Our target is RutF, an NADH-FMN oxidoreductase of the flavin reductase (DIM6/NTAB) family, from Bacillales.

Its sequence: MVKLENDVLDPRAFRNVVGNFSTGVTVITTKNEVGNPIGFTANSFTSLSLDPKLVLFNIDKNSSNYDVFMNTNYFAINVLASDQTGISKQFSTRGIDRFEGVAYFEDTSGSPILPETIAYLDCKVSTHYEGGDHIIVIGEVLSGEANPNKEPLIFFKGKYLNA

Our starting design, a 67-residue minibinder: QVLEFDDLEDVFDAFAEAREAAGIDSDADLEDEFEAYVRKYAPGYVDELKGEEAESLIASYYIFRAQ

A model of the two together, with the target as the first chain:
Amino acid sequence: MVKLENDVLDPRAFRNVVGNFSTGVTVITTKNEVGNPIGFTANSFTSLSLDPKLVLFNIDKNSSNYDVFMNTNYFAINVLASDQTGISKQFSTRGIDRFEGVAYFEDTSGSPILPETIAYLDCKVSTHYEGGDHIIVIGEVLSGEANPNKEPLIFFKGKYLNA
Amino acid sequence: QVLEFDDLEDVFDAFAEAREAAGIDSDADLEDEFEAYVRKYAPGYVDELKGEEAESLIASYYIFRAQ
């Protein structure tokens, strides 16, 4: 068991404690200024509000996608299914073409929506908040669907539990 | 030079720091790079490279660096 101490905060110890909270896995997508698809894997997605319908994700200020996401008006949340570990890895790998071989469609906003996910949410950016080394991005949900025949991809302490 | 480590997580953290210090921006060869690092600097951990802990450290690295 790792105990966090306030006088020395080890980033590894912090991640190990937080990693005890299992999550789903998402790919967050948008388009850049010239219309090319952009996306990254995230497990920090949270639903926020029922009225208005709000969700959020967090993005590192040092992310290569930071400027795109700070300037976009729309994004989609693609909730991955248990058989999509390959997509999770592809969108978490830096230095490659993340959309290579990846089909997508669009709903209301024009944000890329990945096929065969367990669910997606098509969103309009509402606002941003500072959160230390990350920015919290709030989105208002415009549309979405869930696929009742899929099972969720679950991430726990570096493992995909049901893949 | 063989280095001293407390566990595989320490080996991985040192590897990740070395990548950062070298300015390596691409994860395309991450697994091969980690194996080479272990064989060079932490050969006592070679048998752990195929294990569940190594897989978890690598997957966590991908996820946390993506966001």

Every structure and outcome here is a computed prediction, untested in the laboratory.

The binder's fourth helix runs across the target, with I63 against target N43 and F155, and leads to Q67, which hydrogen bonds to target N43 and S44. Acidic binder residues in and just before helix 1 pair with target R12, while a loop brings the binder's D27 against target R94. We compare each variant with the best design so far and keep only improvements.

## D27F

We look first at D27F, and the predicted call is sharply reduced binding. The aspartate forms a salt bridge and hydrogen bonds with target R94. With phenylalanine the binder cannot be placed reliably, plausibly because a neutral ring cannot replace that charge.

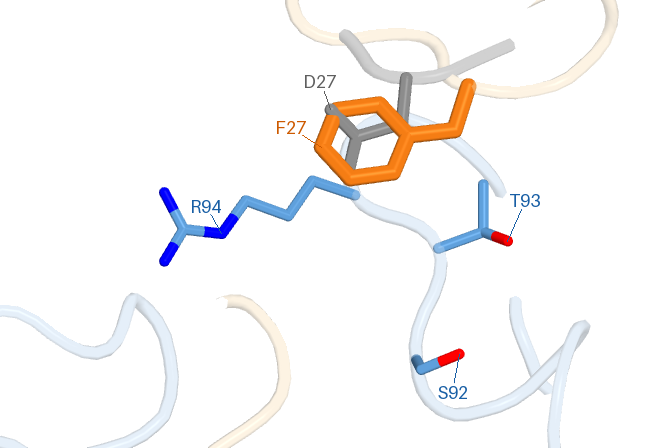
D27F near target S92, T93 and R94, with the old side chain gray, the new one orange and target residues blue. Here and below, any dashes link polar atoms that lie close in one sampled model; only those that persist from model to model count as bonds in the text.

## D25Y and S26F

Per the model, D25Y with S26F probably impairs recognition of the target. Both original loop residues only graze target R94 and G95. Two aromatic rings may disturb the loop, but the variant's pose is too uncertain to tell.

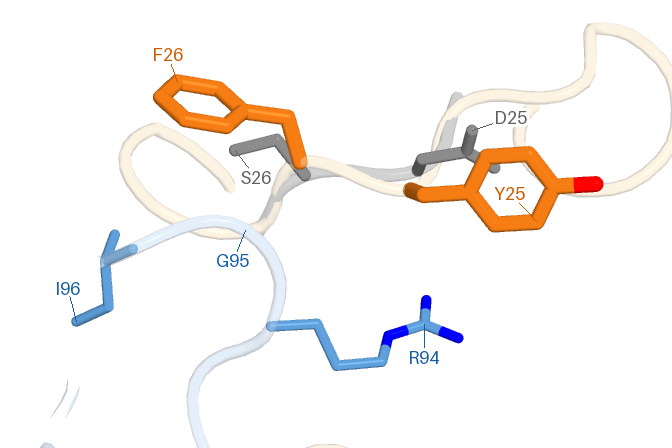
D25Y and S26F beside target R94, G95 and I96.

## D25W

With D25W, predicted binding holds about steady. Tryptophan turns a glancing contact into packing against target S64 and R94, and binder R65 gains contacts with that arginine too. The extra contacts bring no clear benefit, so we keep aspartate.

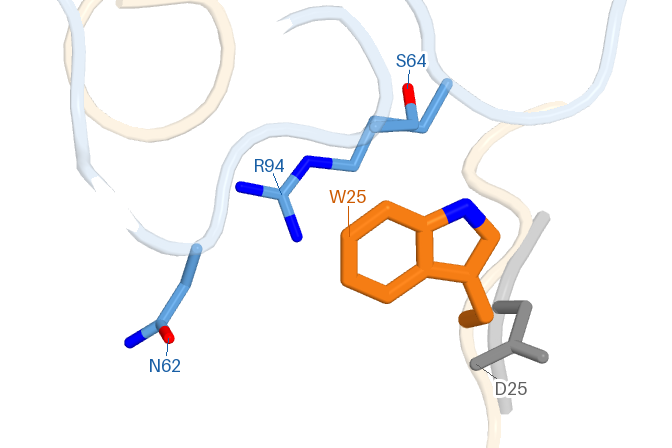
D25W with target N62, S64 and R94.

## S26D and S56N

S26D with S56N, compared with the starting design, is predicted to reduce affinity. Binder S26 skims target R94 and G95, while S56 in helix 4 rests on target G158. No dependable pose emerges, and either substitution could be responsible.

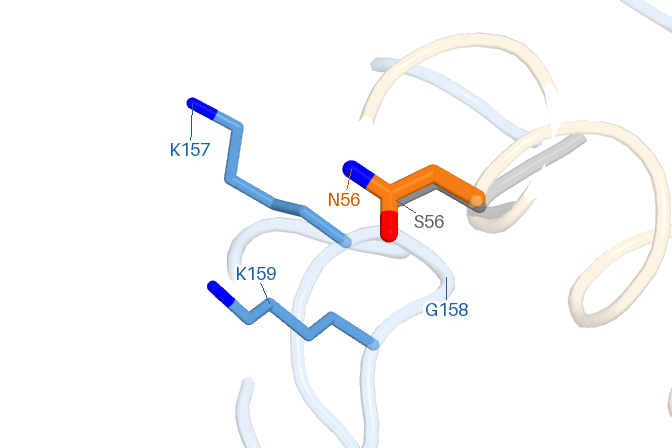
S56N near target K157, G158 and K159.

## Y61Q

Next is Y61Q, and the prediction is weaker binding. This helix 4 tyrosine hardly reaches target R94, and the variant's placement is uncertain, so contacts don't explain the loss. Perhaps the ring supports the binder's own fold.

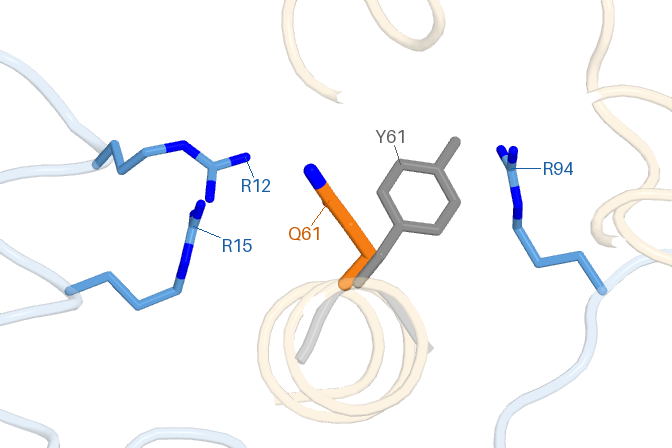
Y61Q with target R12, R15 and R94.

## D13P

According to the model, D13P probably leaves recognition intact. Helix 1 loses a salt bridge to target R12, and binder E9 its hydrogen bond to target N16, while binder R65 settles against target R94. Neighboring acids may cover for the missing charge.

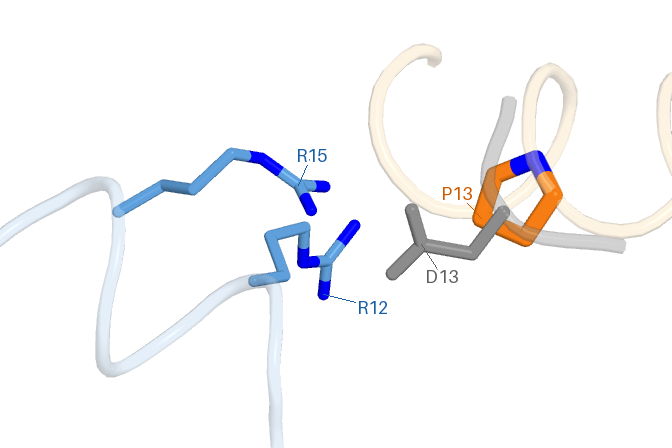
D13P beside target R12 and R15.

## S26Q and A66Y

With S26Q and A66Y, predicted binding deteriorates. Binder S26 is peripheral, but A66, at the end of helix 4, tucks against target T41 and S92. Tyrosine may be too large there, though we have no trustworthy pose and cannot separate the substitutions.

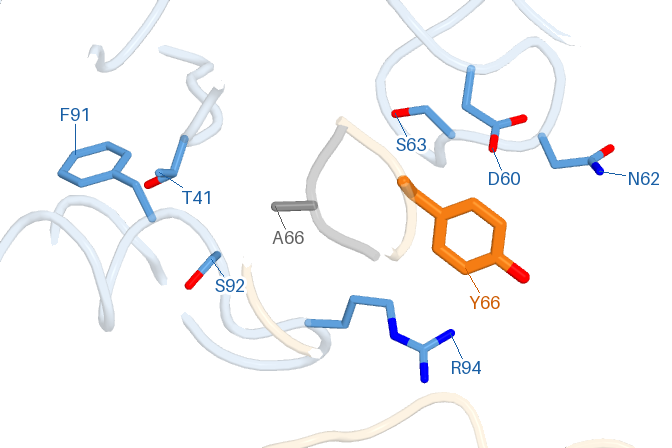
A66Y among target T41, F91, S92 and R94.

## D27W and R65G

D27W with R65G is predicted to reduce affinity greatly, leaving no convincing pose. Removing binder R65 could ease repulsion from target R94, but tryptophan removes the acid pairing with that same residue. Glycine may also loosen helix 4.

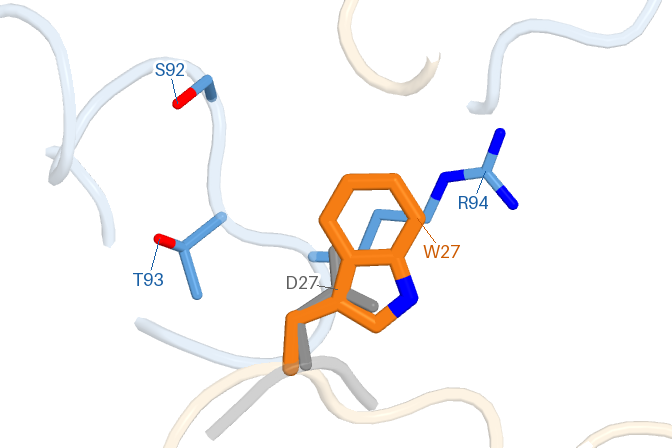
D27W near target S92, T93 and R94.

## Q67Y

We turn to Q67Y, where the predicted call is reduced binding. Tyrosine lies against target V18, N43 and S44, but gives up glutamine's hydrogen bonds to target N43, S44 and the D60 backbone. This site seems to prefer an amide that can bond to several partners.

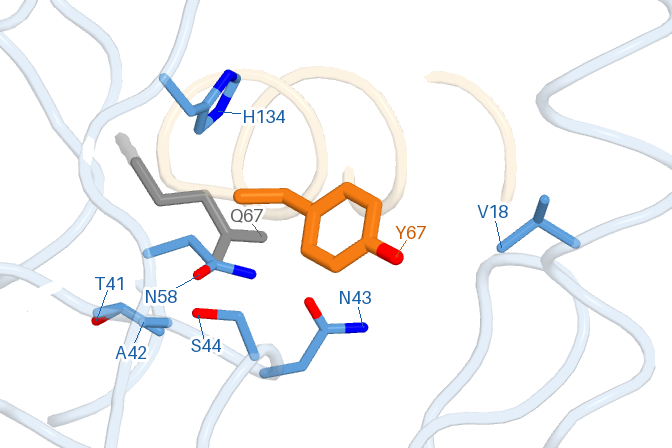
Q67Y among target V18, N43, S44 and H134.

## Y62R

Per the model, Y62R probably enhances recognition. Tyrosine lies across target K89, S92 and T93; arginine keeps the first two contacts and hydrogen bonds to the third. Binder D25 also gains a salt bridge to target R94, although D27 loses a hydrogen bond there. The gains apparently outweigh placing a positive charge near target K89, and we carry Y62R forward.

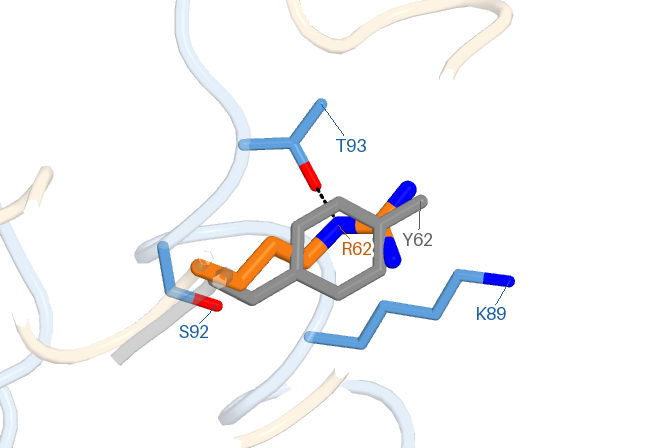
Y62R beside target K89, S92 and T93.

## A59F and R62S

With A59F and R62S, predicted binding falls steeply versus the best design so far, and the pose becomes unreliable. Phenylalanine may crowd target G158, where alanine fits, while serine probably lacks arginine's reach to target T93. Either or both could matter.

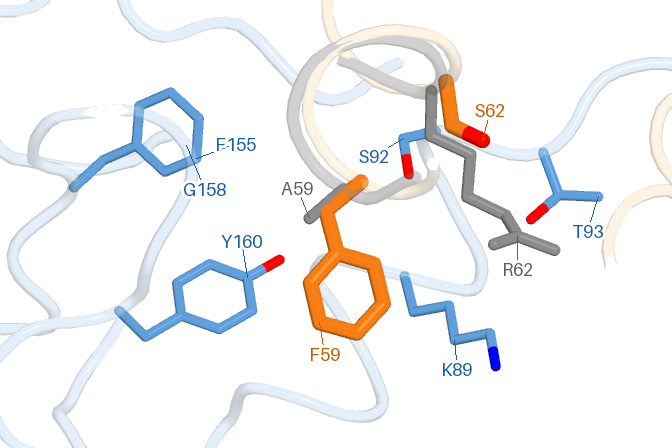
A59F and R62S with target K89, S92, T93 and G158.

## S26Y

S26Y, compared with the best design so far, is predicted to reduce affinity. Tyrosine leans on target G95, which serine only brushes, so lost contacts don't explain this. Serine may better suit the shape of the binder's loop.

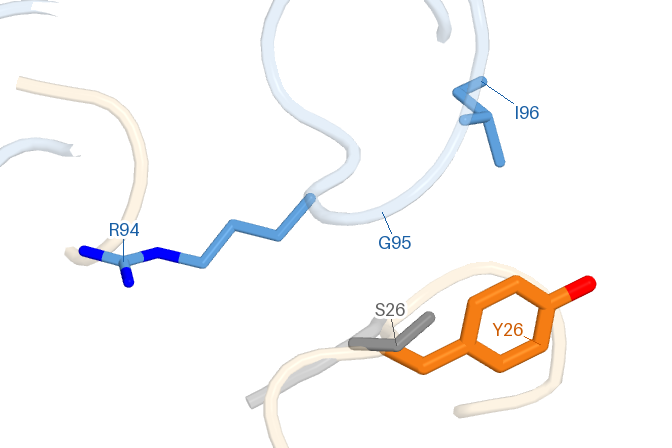
S26Y near target R94, G95 and I96.

## A59N and F64Q

Now take A59N with F64Q, for which the prediction is stronger binding. Asparagine keeps alanine's contact with target G158 and adds a hydrogen bond to its backbone, which glycine leaves accessible. Glutamine gives up phenylalanine's packing against target R15 and just grazes target H134. The new bond is a plausible explanation, but neither substitution is tested alone. We keep both.

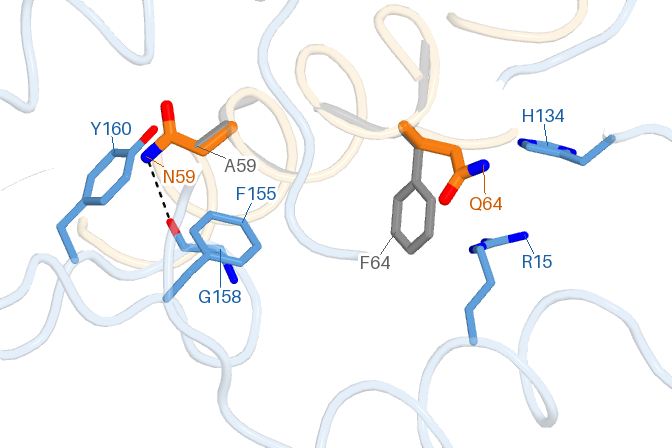
A59N and F64Q with target R15, H134 and G158.

## D27E and A66W

The model suggests that D27E with A66W severely impairs recognition. Glutamate still holds target R94 but no longer rests on T93, while tryptophan, like alanine, meets target S92. Binder R62, R65 and Q67 all lose interactions, so the longer acid or the bulky ring may be shifting helix 4.

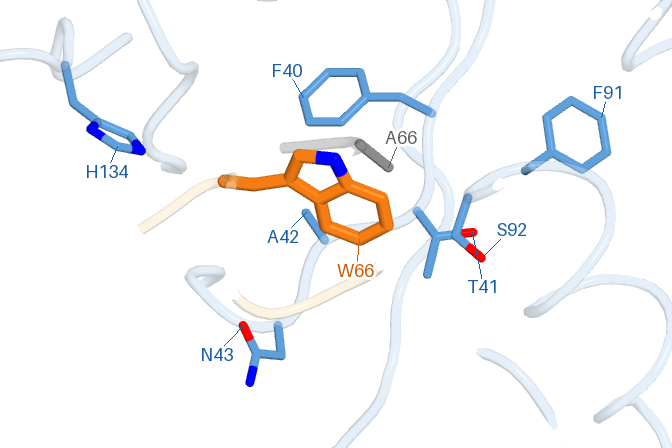
A66W near target T41, N43 and S92, with the old binder laid onto the new pose.

## D10N and A66K

With D10N and A66K, predicted binding deteriorates sharply, and no reliable placement emerges. Asparagine removes a charge that pairs with target R12. Lysine puts a long, charged chain where alanine nestles against target S92, which again suggests limited room without isolating the cause.

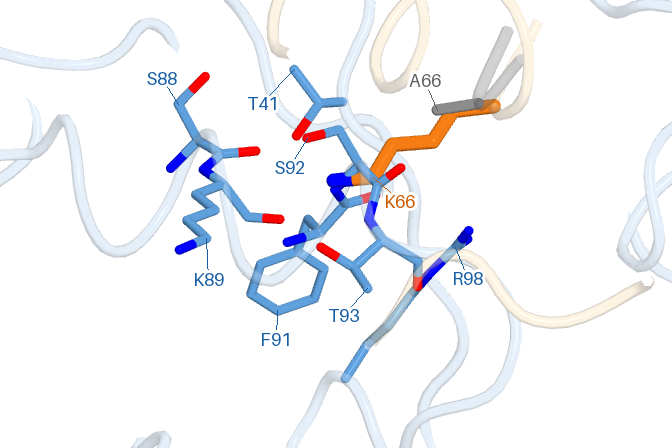
A66K near target T41, K89 and S92, with the variant laid onto the earlier design's pose.

## S60L and R62L

S60L with R62L is predicted to enhance affinity over the best design so far. Binder position 60 trades a hydrogen bond to the target's G158 backbone for packing against target R15 and F155. Position 62 still touches target S92, shedding both its bond to T93 and the like charge beside K89. Binder E55 replaces E31 as that lysine's partner. Added nonpolar contact and reduced repulsion may both help, and we carry both leucines forward.

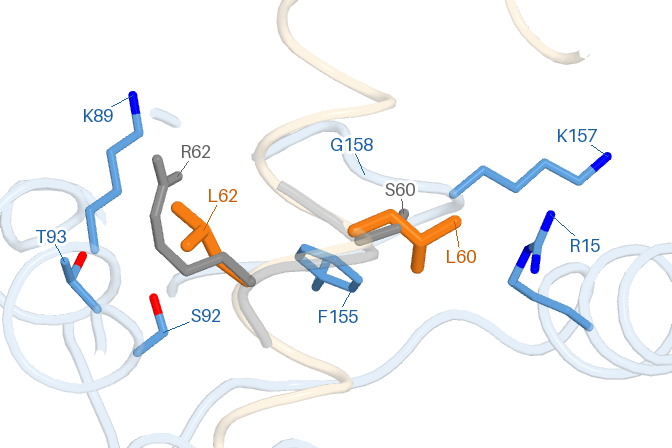
S60L and R62L with target R15, K89, S92 and F155.

## D7G and L62F

Consider D7G with L62F, where the predicted call is weaker binding. Glycine drops the salt bridge to target R12. Phenylalanine meets target S92 as leucine does, but binder D27 loses a hydrogen bond to the target's R94 backbone. Either loss might contribute.

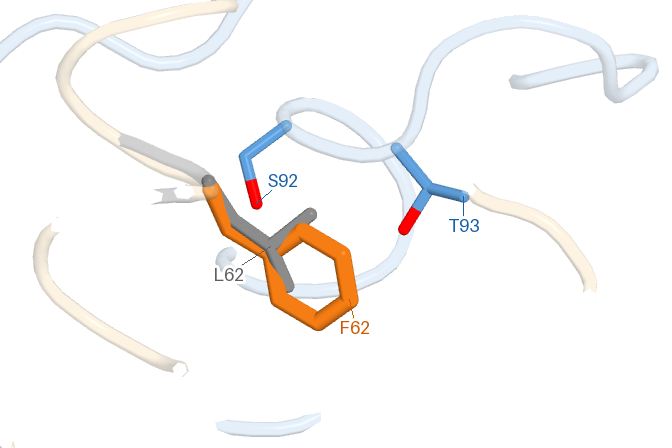
L62F beside target S92 and T93.

## V46A and R65Q

Per the model, V46A with R65Q probably leaves recognition unchanged. Binder position 46, in helix 3, makes no lasting target contact either way. Glutamine stays against target R94 without arginine's like charge but loses a backbone hydrogen bond, and the salt bridge there passes from binder D25 to D27. These changes may cancel.

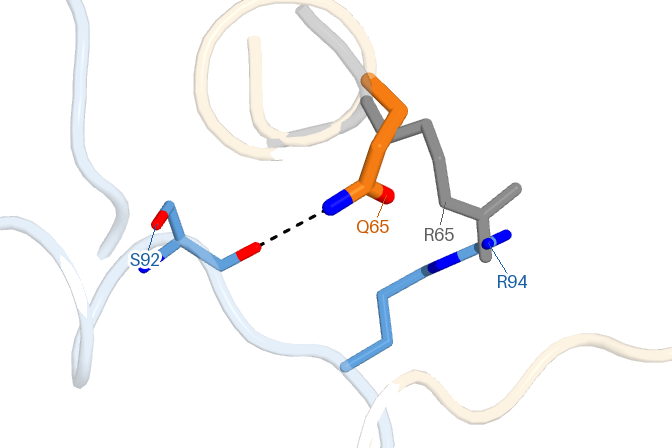
R65Q beside target S92 and R94.

## D7S and D13F

D7S with D13F is predicted to roughly preserve affinity. Both aspartates' salt bridges to target R12 go, along with contacts to target R15 and binder L62's packing against target S92. Phenylalanine lies against target R12 instead, which may compensate.

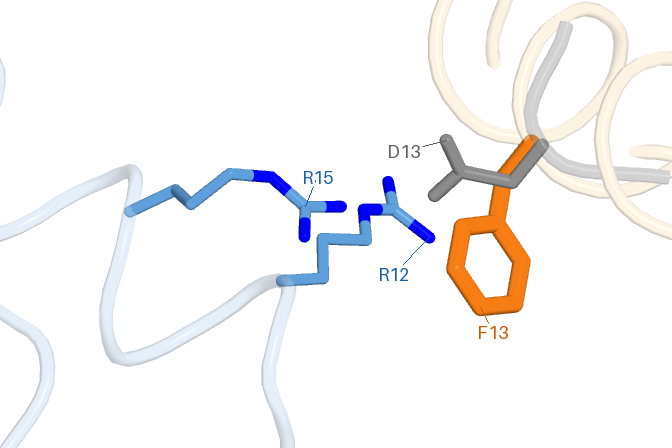
D13F beside target R12 and R15.

## What this target wants

The best design overall carries A59N, S60L, Y62L (by way of arginine) and F64Q, and is predicted to bind far better than the start.

Its sequence: QVLEFDDLEDVFDAFAEAREAAGIDSDADLEDEFEAYVRKYAPGYVDELKGEEAESLINLYLIQRAQ

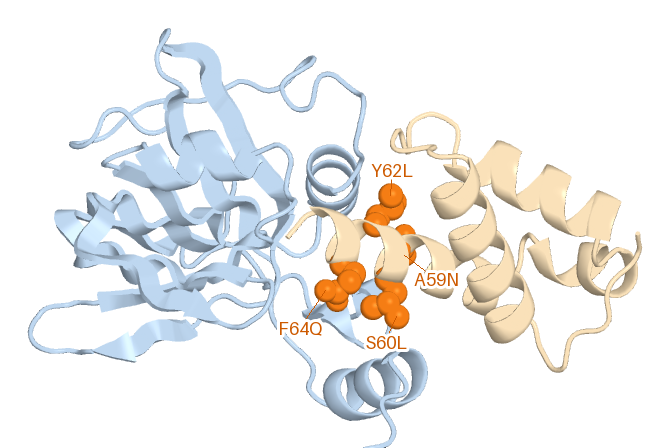
The final complex, with the target pale blue, the binder pale orange and side chains that differ from the start as orange spheres.

The predictions favor an interface carried by the binder's fourth helix: an amide at 59 for the backbone of target G158, aliphatic side chains at 60 and 63 against target F155, and leucine at 62 against target S92. The evidence for asparagine and the leucines comes from paired substitutions. Further along, they favor a small alanine at 66, then glutamine at 67 to hydrogen bond with target N43 and S44.

Near target R94, they favor keeping the binder's S26, D27 and Y61. Acids in and around helix 1 complement target R12 and R15, though binder position 13 tolerates change. Above all, the predictions argue against aromatic rings at binder positions 26 and 27, and against large side chains at 66, although those are only tried alongside other substitutions.